# Reading the interface between a minibinder and a Nudix hydrolase domain protein

The starting design is a helical minibinder of 73 residues, modelled against the strands and loops of a Nudix hydrolase domain-containing protein. All structures and binding outcomes here come from computation, and none has been measured.

Target sequence: MQRITNCVYIKDNQALLLQKPRRDWWVAPGGKMEPGESVRDAVIREYREETGIYVKNPEIKGIFTFIIKDGNDVVSEWMMFTFLATEGDGLMLEESPEGILEWQPVEAIQSLDMAEGDRHILEYVVHGQGVIYGTFTYTKDFELLSYRLDPS

Starting binder sequence: NDSDELNDGNYTDLMNFYMYDMAKKLVDGELSHKEARKRVAEMDEFQRRTFLIMLRKVLGITDKAAAKAYLAQ

The binder's second helix lays L14, M15, F17 and Y18 on a hydrophobic patch that includes target I4, I68, W78 and F142, while binder D21 hydrogen-bonds to target S76. In the preceding loop, binder D13 forms a salt bridge with target K20. Further along, binder E42 pairs with target K140, and binder F46 rests on target R22. Below, residues belong to the binder unless marked as the target's.

## The loop and the edges of the interface

Loop residue N10 grazes target P21 and E98, and N16 in helix 2 grazes target K20. What is the expected effect of N10V/N16W?

Binding is predicted to be impaired relative to the start. W16 lies against target R22, but D13 loses its salt bridge to target K20 and Y18 leaves target W78. The bulky indole may disturb its neighbours, though V10 could contribute.

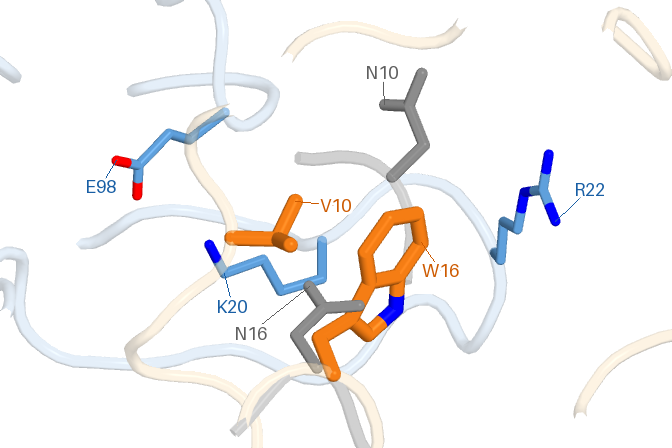
N10V/N16W near target K20, R22 and E98, with old side chains gray, new ones orange and target residues blue. Each close-up shows one of several predicted models, with close polar atoms joined by dashes; the text counts only contacts that most of the models share.

D44, in a later loop, has no steady target contact, while F46 in helix 4 leans on target R22. Is D44E/F46Y harmful or helpful?

Very harmful, according to the prediction. The variant finds no reliable placement, so there are no contacts to explain why two conservative mutations cost so much.

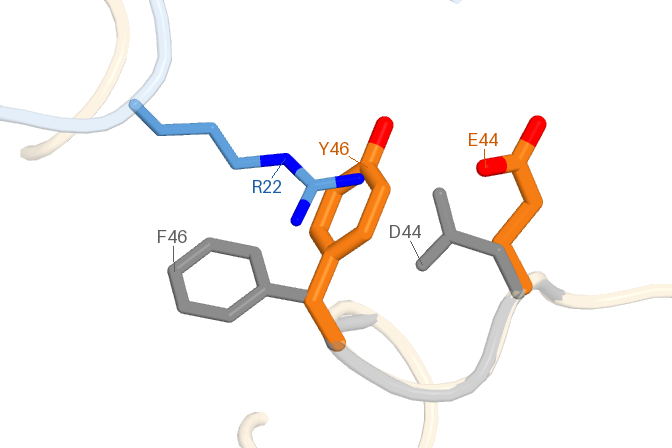
D44E/F46Y overlaid on the earlier pose, beside target R22.

N10 lightly touches target P21 and E98, and Y20 in helix 2 lies against target K32. Is there any benefit from N10D/Y20E?

None: it is a predicted liability. E20 forms a salt bridge with target K32, but K24 and K57 now sit near that same positive charge, and Y18 loses target W78. Repulsion and poorer packing may outweigh the new ion pair.

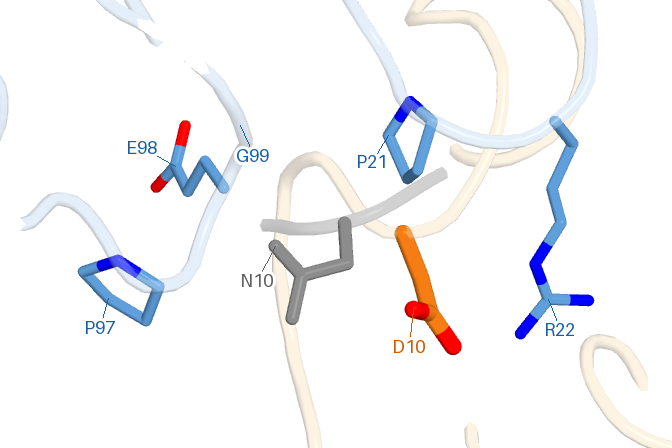
N10D among target P21, R22, P97 and E98.

N7 in helix 1 brushes target P97 and E98, and D21 hydrogen-bonds to target S76. Does binding get better or worse with N7S/D21L?

Far worse, the model suggests, and no dependable pose emerges. Leucine cannot make aspartate's hydrogen bond, a plausible cause that this pair does not isolate.

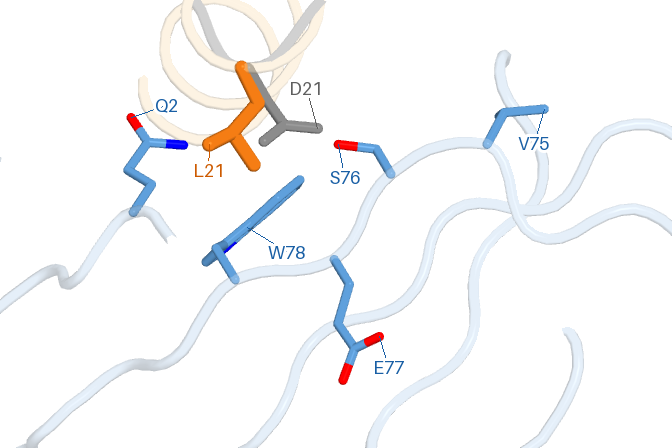
D21L overlaid on the earlier pose, near target V75, S76 and W78.

In the loop, G9 skims target P97 and E98, and N10 skims target P21 and E98. Would G9V/N10S bind less well than the best design so far, still the starting one?

Yes, it is predicted to bind much less well, with no settled position on the target. The faint original contacts do not explain the loss.

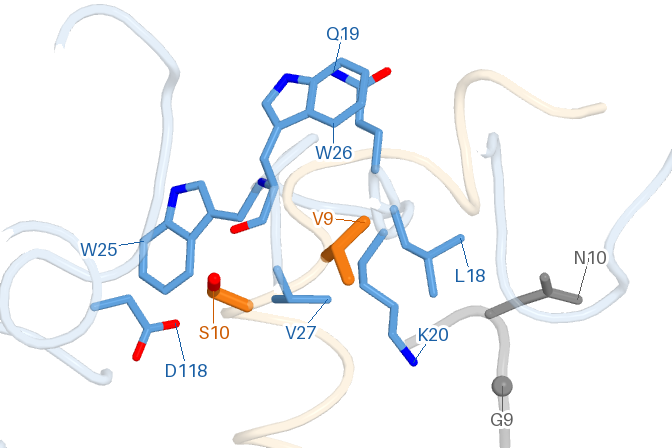
G9V/N10S overlaid on the earlier pose, with target L18, K20, W25 and V27.

## Helices 2 and 3 and their surroundings

D21 bonds to target S76, while E42 in helix 3 pairs with target K140 and lies near the like charge of target D70. What should we expect from D21I/E42K?

Predicted binding is severely impaired, and the pose is uncertain. Lysine might suit target D70, but it could also repel target K140, and isoleucine gives up a side-chain hydrogen bond. Either mutation could be responsible.

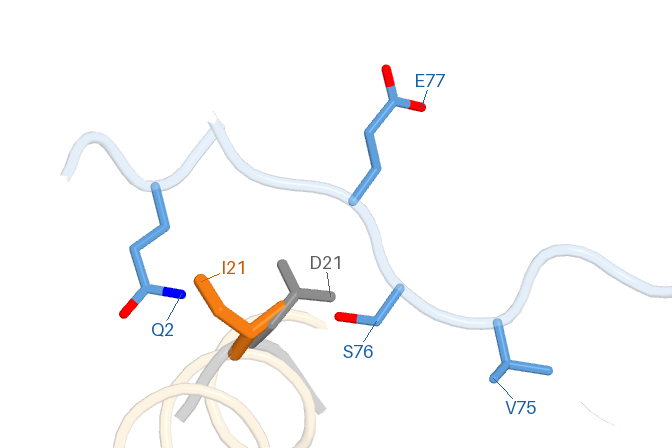
D21I overlaid on the earlier pose, near target Q2, V75 and S76.

N7 has only glancing contact with target P97 and E98, whereas E42 has its salt bridge to target K140. Does N7M/E42W hurt or help?

It appears to hurt badly, as the model cannot place the binder reliably. Trading a carboxylate for a large ring between charged target residues is one possible reason.

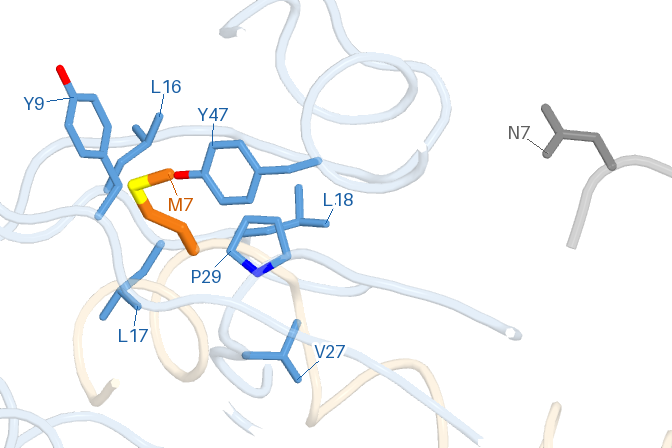
N7M overlaid on the earlier pose, with target Y9, L18, V27 and P29.

N10 sits at the fringe of target P21 and E98, and Y20 covers target K32. Does N10P/Y20A bring any benefit?

No benefit and no harm are predicted, and it is not kept. P10 settles against target E98, while A20 only brushes target Q2. D8 moves away from the like charge of target E98, but D13 loses its bridge to target K20. Gains and losses may cancel, and the Y20 ring seems dispensable here.

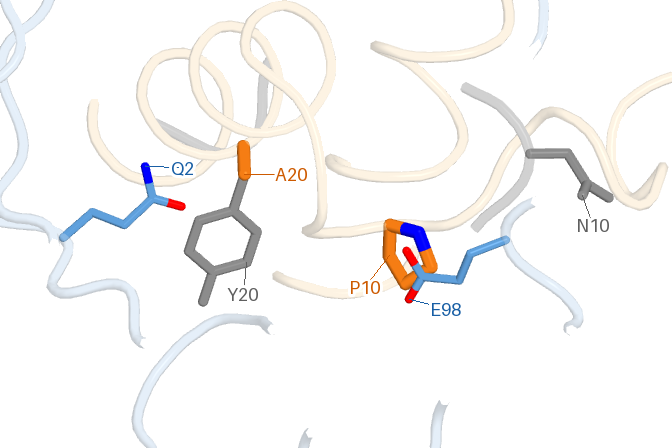
N10P/Y20A with target Q2 and E98.

F17 nestles against target I4 and W78 and makes a backbone hydrogen bond to target Q2. E42 pairs with target K140. Is binding better or worse with F17Y/E42A?

Much worse in the prediction, with no trustworthy pose. The added hydroxyl may fit poorly in a hydrophobic site, and alanine cannot form the salt bridge. Their separate costs are unknown.

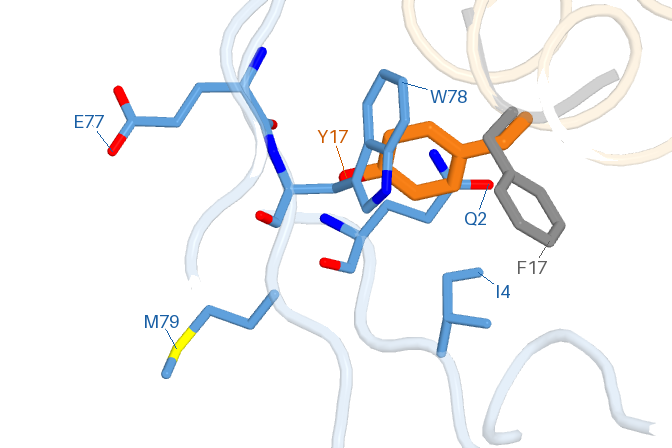
F17Y overlaid on the earlier pose, near target Q2, I4 and W78.

M15 rests on target F142, and D21 bonds to target S76. Would M15Y/D21S bind less well than the best design so far?

Yes, it is expected to bind far less well, and its placement is unresolved. Serine is polar but may be too short to replace aspartate, while tyrosine may crowd a space that flexible methionine fits.

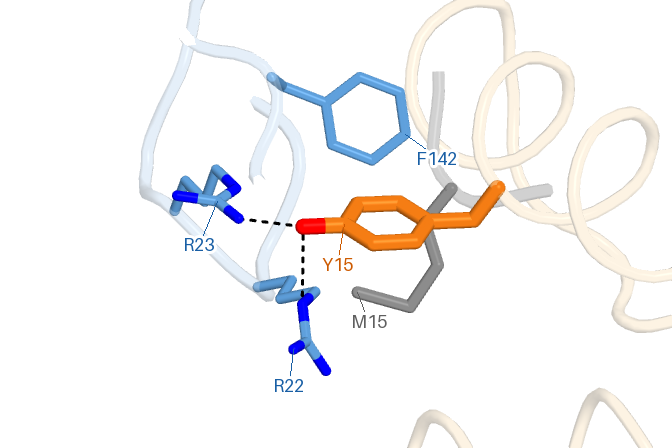
M15Y with target R22, R23 and F142.

D21 and helix 3's R39 meet neighbouring strand residues, target S76 and V75 respectively. What is the likely result of D21H/R39L?

Computed binding is greatly impaired, without a convincing pose. Leucine, isoleucine, serine and histidine at position 21 have all accompanied large losses. This suggests that aspartate matters, although each came with a second mutation.

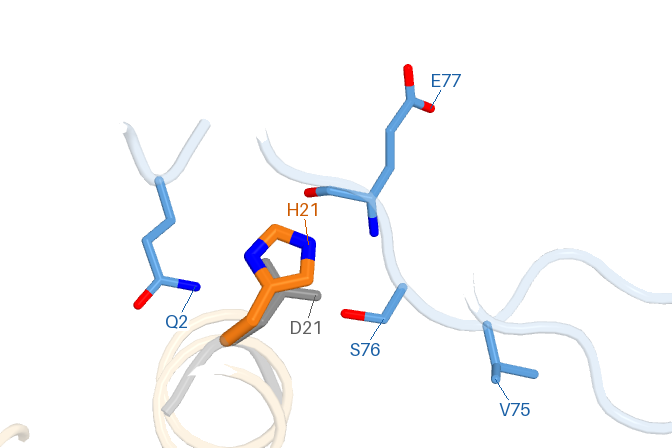
D21H overlaid on the earlier pose, near target V75, S76 and E77.

Y18 sits among target I68, V75, S76, W78 and F142, while Y20 contacts target K32. Is Y18L/Y20A helpful or harmful?

Strongly harmful in the model, which finds no clear binding arrangement. Since Y20A is tolerated alongside N10P, suspicion falls on Y18L. Leucine probably cannot cover the surface that an aromatic ring spans.

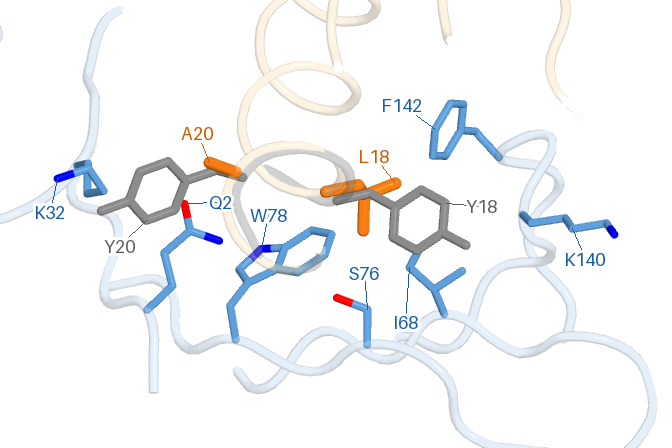
Y18L/Y20A overlaid on the earlier pose, with target K32, I68, W78 and F142.

## Around the target's basic patch

N10 just reaches target P21 and E98, and N16 just reaches target K20. Is anything gained from N10S/N16D?

Yes, there is a predicted benefit, and this becomes the best design so far. D16 forms salt bridges with target K20 and R23, and D13 switches its bridge from target K20 to target R23. S10 makes a backbone hydrogen bond to target K20 and contacts target E98. Added negative charge plausibly suits this basic patch, though neither mutation is tested alone. Both are carried forward.

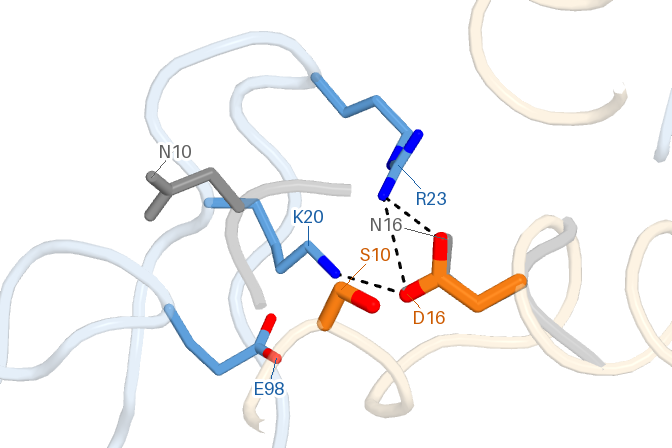
N10S/N16D with target K20, R23 and E98.

D13 now bridges to target R23 and touches target W25, while Y20 lies against target Q2 and K32. How does D13E/Y20I fare against the best design so far?

Far worse, by the model's estimate, with no well-defined pose. A longer acid could upset the charge network, or branched isoleucine could suit the helix poorly, but the cause remains open.

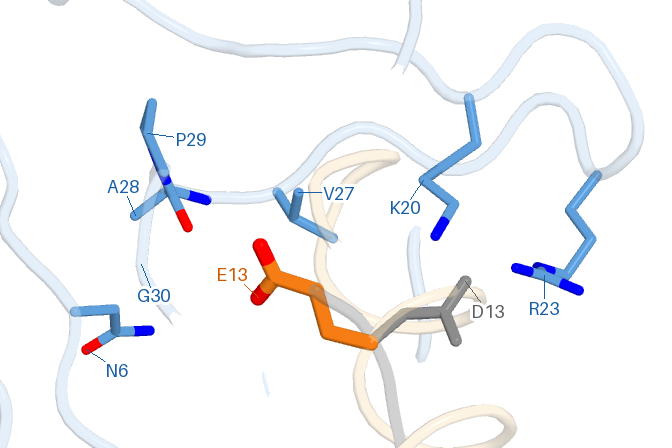
D13E overlaid on the earlier pose, near target K20, R23 and V27.

L14 fits against target W25, W78, Y138 and F142, and F46 against target R22 and R23. Would L14P/F46E bind less well than the best design so far?

Yes, weaker binding is predicted. The binder shifts, with P14 meeting target I68, Y138 and F142. E46 bridges to target R22, but D16 loses its bridges to target K20 and R23. Proline offers less hydrophobic reach and constrains the backbone, which may drive the shift.

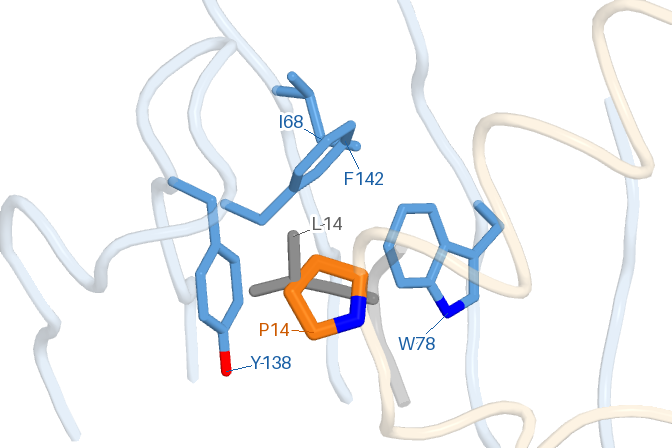
L14P with target I68, W78, Y138 and F142.

G9 now has no lasting target contact, and F46 lies on target R22 and R23. Does G9V/F46E offer any advantage?

Yes, a predicted one, and both mutations join the best design so far. V9 grazes target K20 and E98, and E46 rests against target R22. D8 gains a salt bridge to target R22, and T12 hydrogen-bonds to the backbone of target A28.

Valine may reshape the loop, while glutamate plausibly suits the nearby arginines. G9V/N10S fares very badly on the starting design, yet both mutations are present here, so their effect seems to depend on the surrounding sequence.

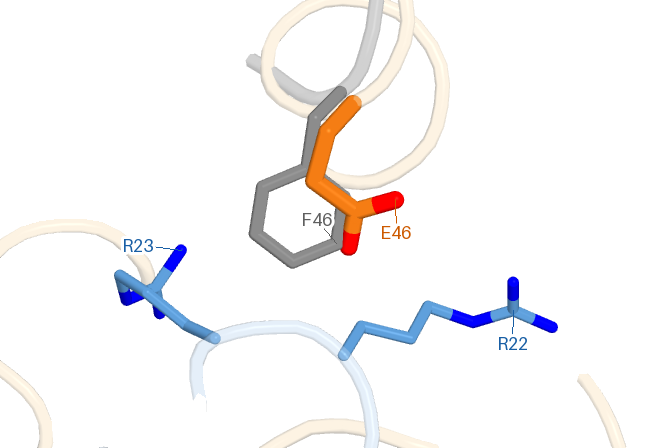
F46E beside target R22 and R23.

## Helix 2 against the target's strands

Y18 contacts target I68, V75, S76, W78 and F142, and K25 in the same helix hydrogen-bonds to the backbone of target V75. How is Y18F/K25P expected to compare with the best design so far?

Modelled binding is heavily impaired, and no credible pose remains. Proline probably disrupts the helix, so this variant says little about the tyrosine hydroxyl alone.

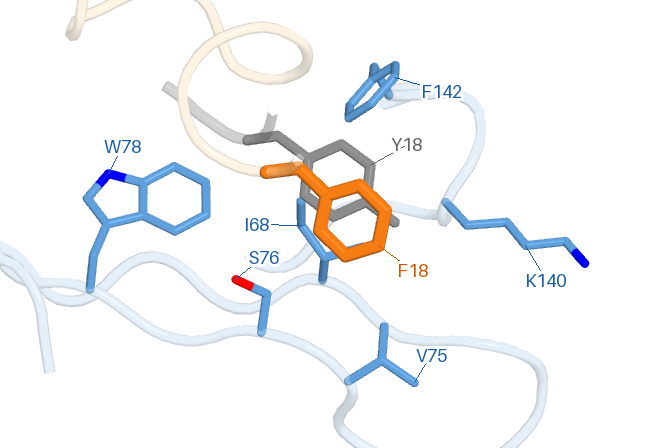
Y18F among target I68, V75, S76, W78 and F142.

D13 pairs with target R23, and Y18 fills the patch around target I68, V75 and W78. Is D13E/Y18H harmful or helpful?

Harmful, the prediction indicates. E13 bridges to target R22 and R23, and H18 hydrogen-bonds to target S76 but no longer reaches target V75. D8 loses its bridge to target R22, and T12 its bond to target A28. The smaller ring and rearranged loop may cost more than the new bonds return.

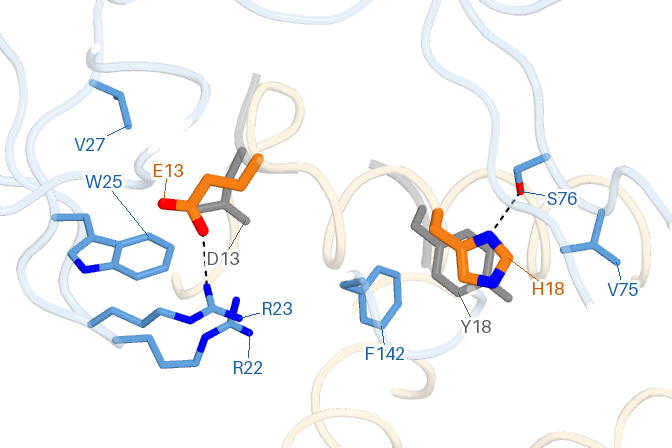
D13E/Y18H with target R22, R23, V75, S76 and F142.

## The whole interface

The best design overall is G9V/N10S/N16D/F46E. It is predicted to bind far better than the start, with a confidently modelled interface.

Final binder sequence: NDSDELNDVSYTDLMDFYMYDMAKKLVDGELSHKEARKRVAEMDEEQRRTFLIMLRKVLGITDKAAAKAYLAQ

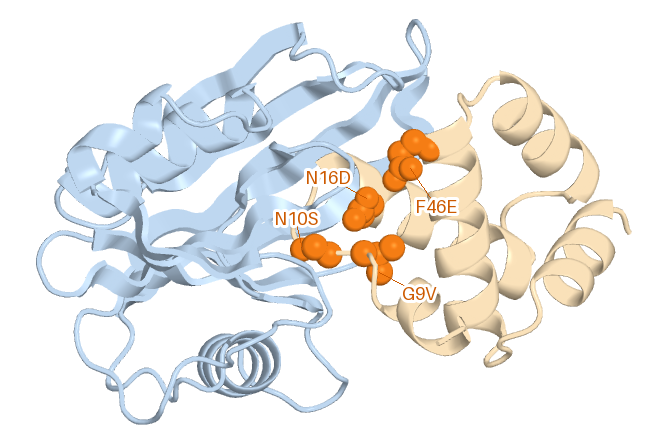
The final complex, with the target pale blue, the binder pale orange and side chains that differ from the start as orange spheres.

The predictions favor a hydrophobic face on helix 2, with leucine at 14, methionine at 15, phenylalanine at 17 and a large aromatic ring at 18 covering the region around target W78 and F142. Beside it, they favor keeping D21 for target S76 and E42 for target K140.

The basic patch of target K20, R22 and R23 appears best met by acids at binder positions 8, 13, 16 and 46, with V9 and S10 in that setting and T12 bonding to the target's backbone. Position 20 can be small in at least one context.

Because every variant pairs two mutations, these single-position preferences are inferences. The predictions argue against proline in helix 2, a smaller side chain at 18, a bulky one at 16, a longer acid at 13, and new salt bridges that come at the expense of existing packing and charge pairs.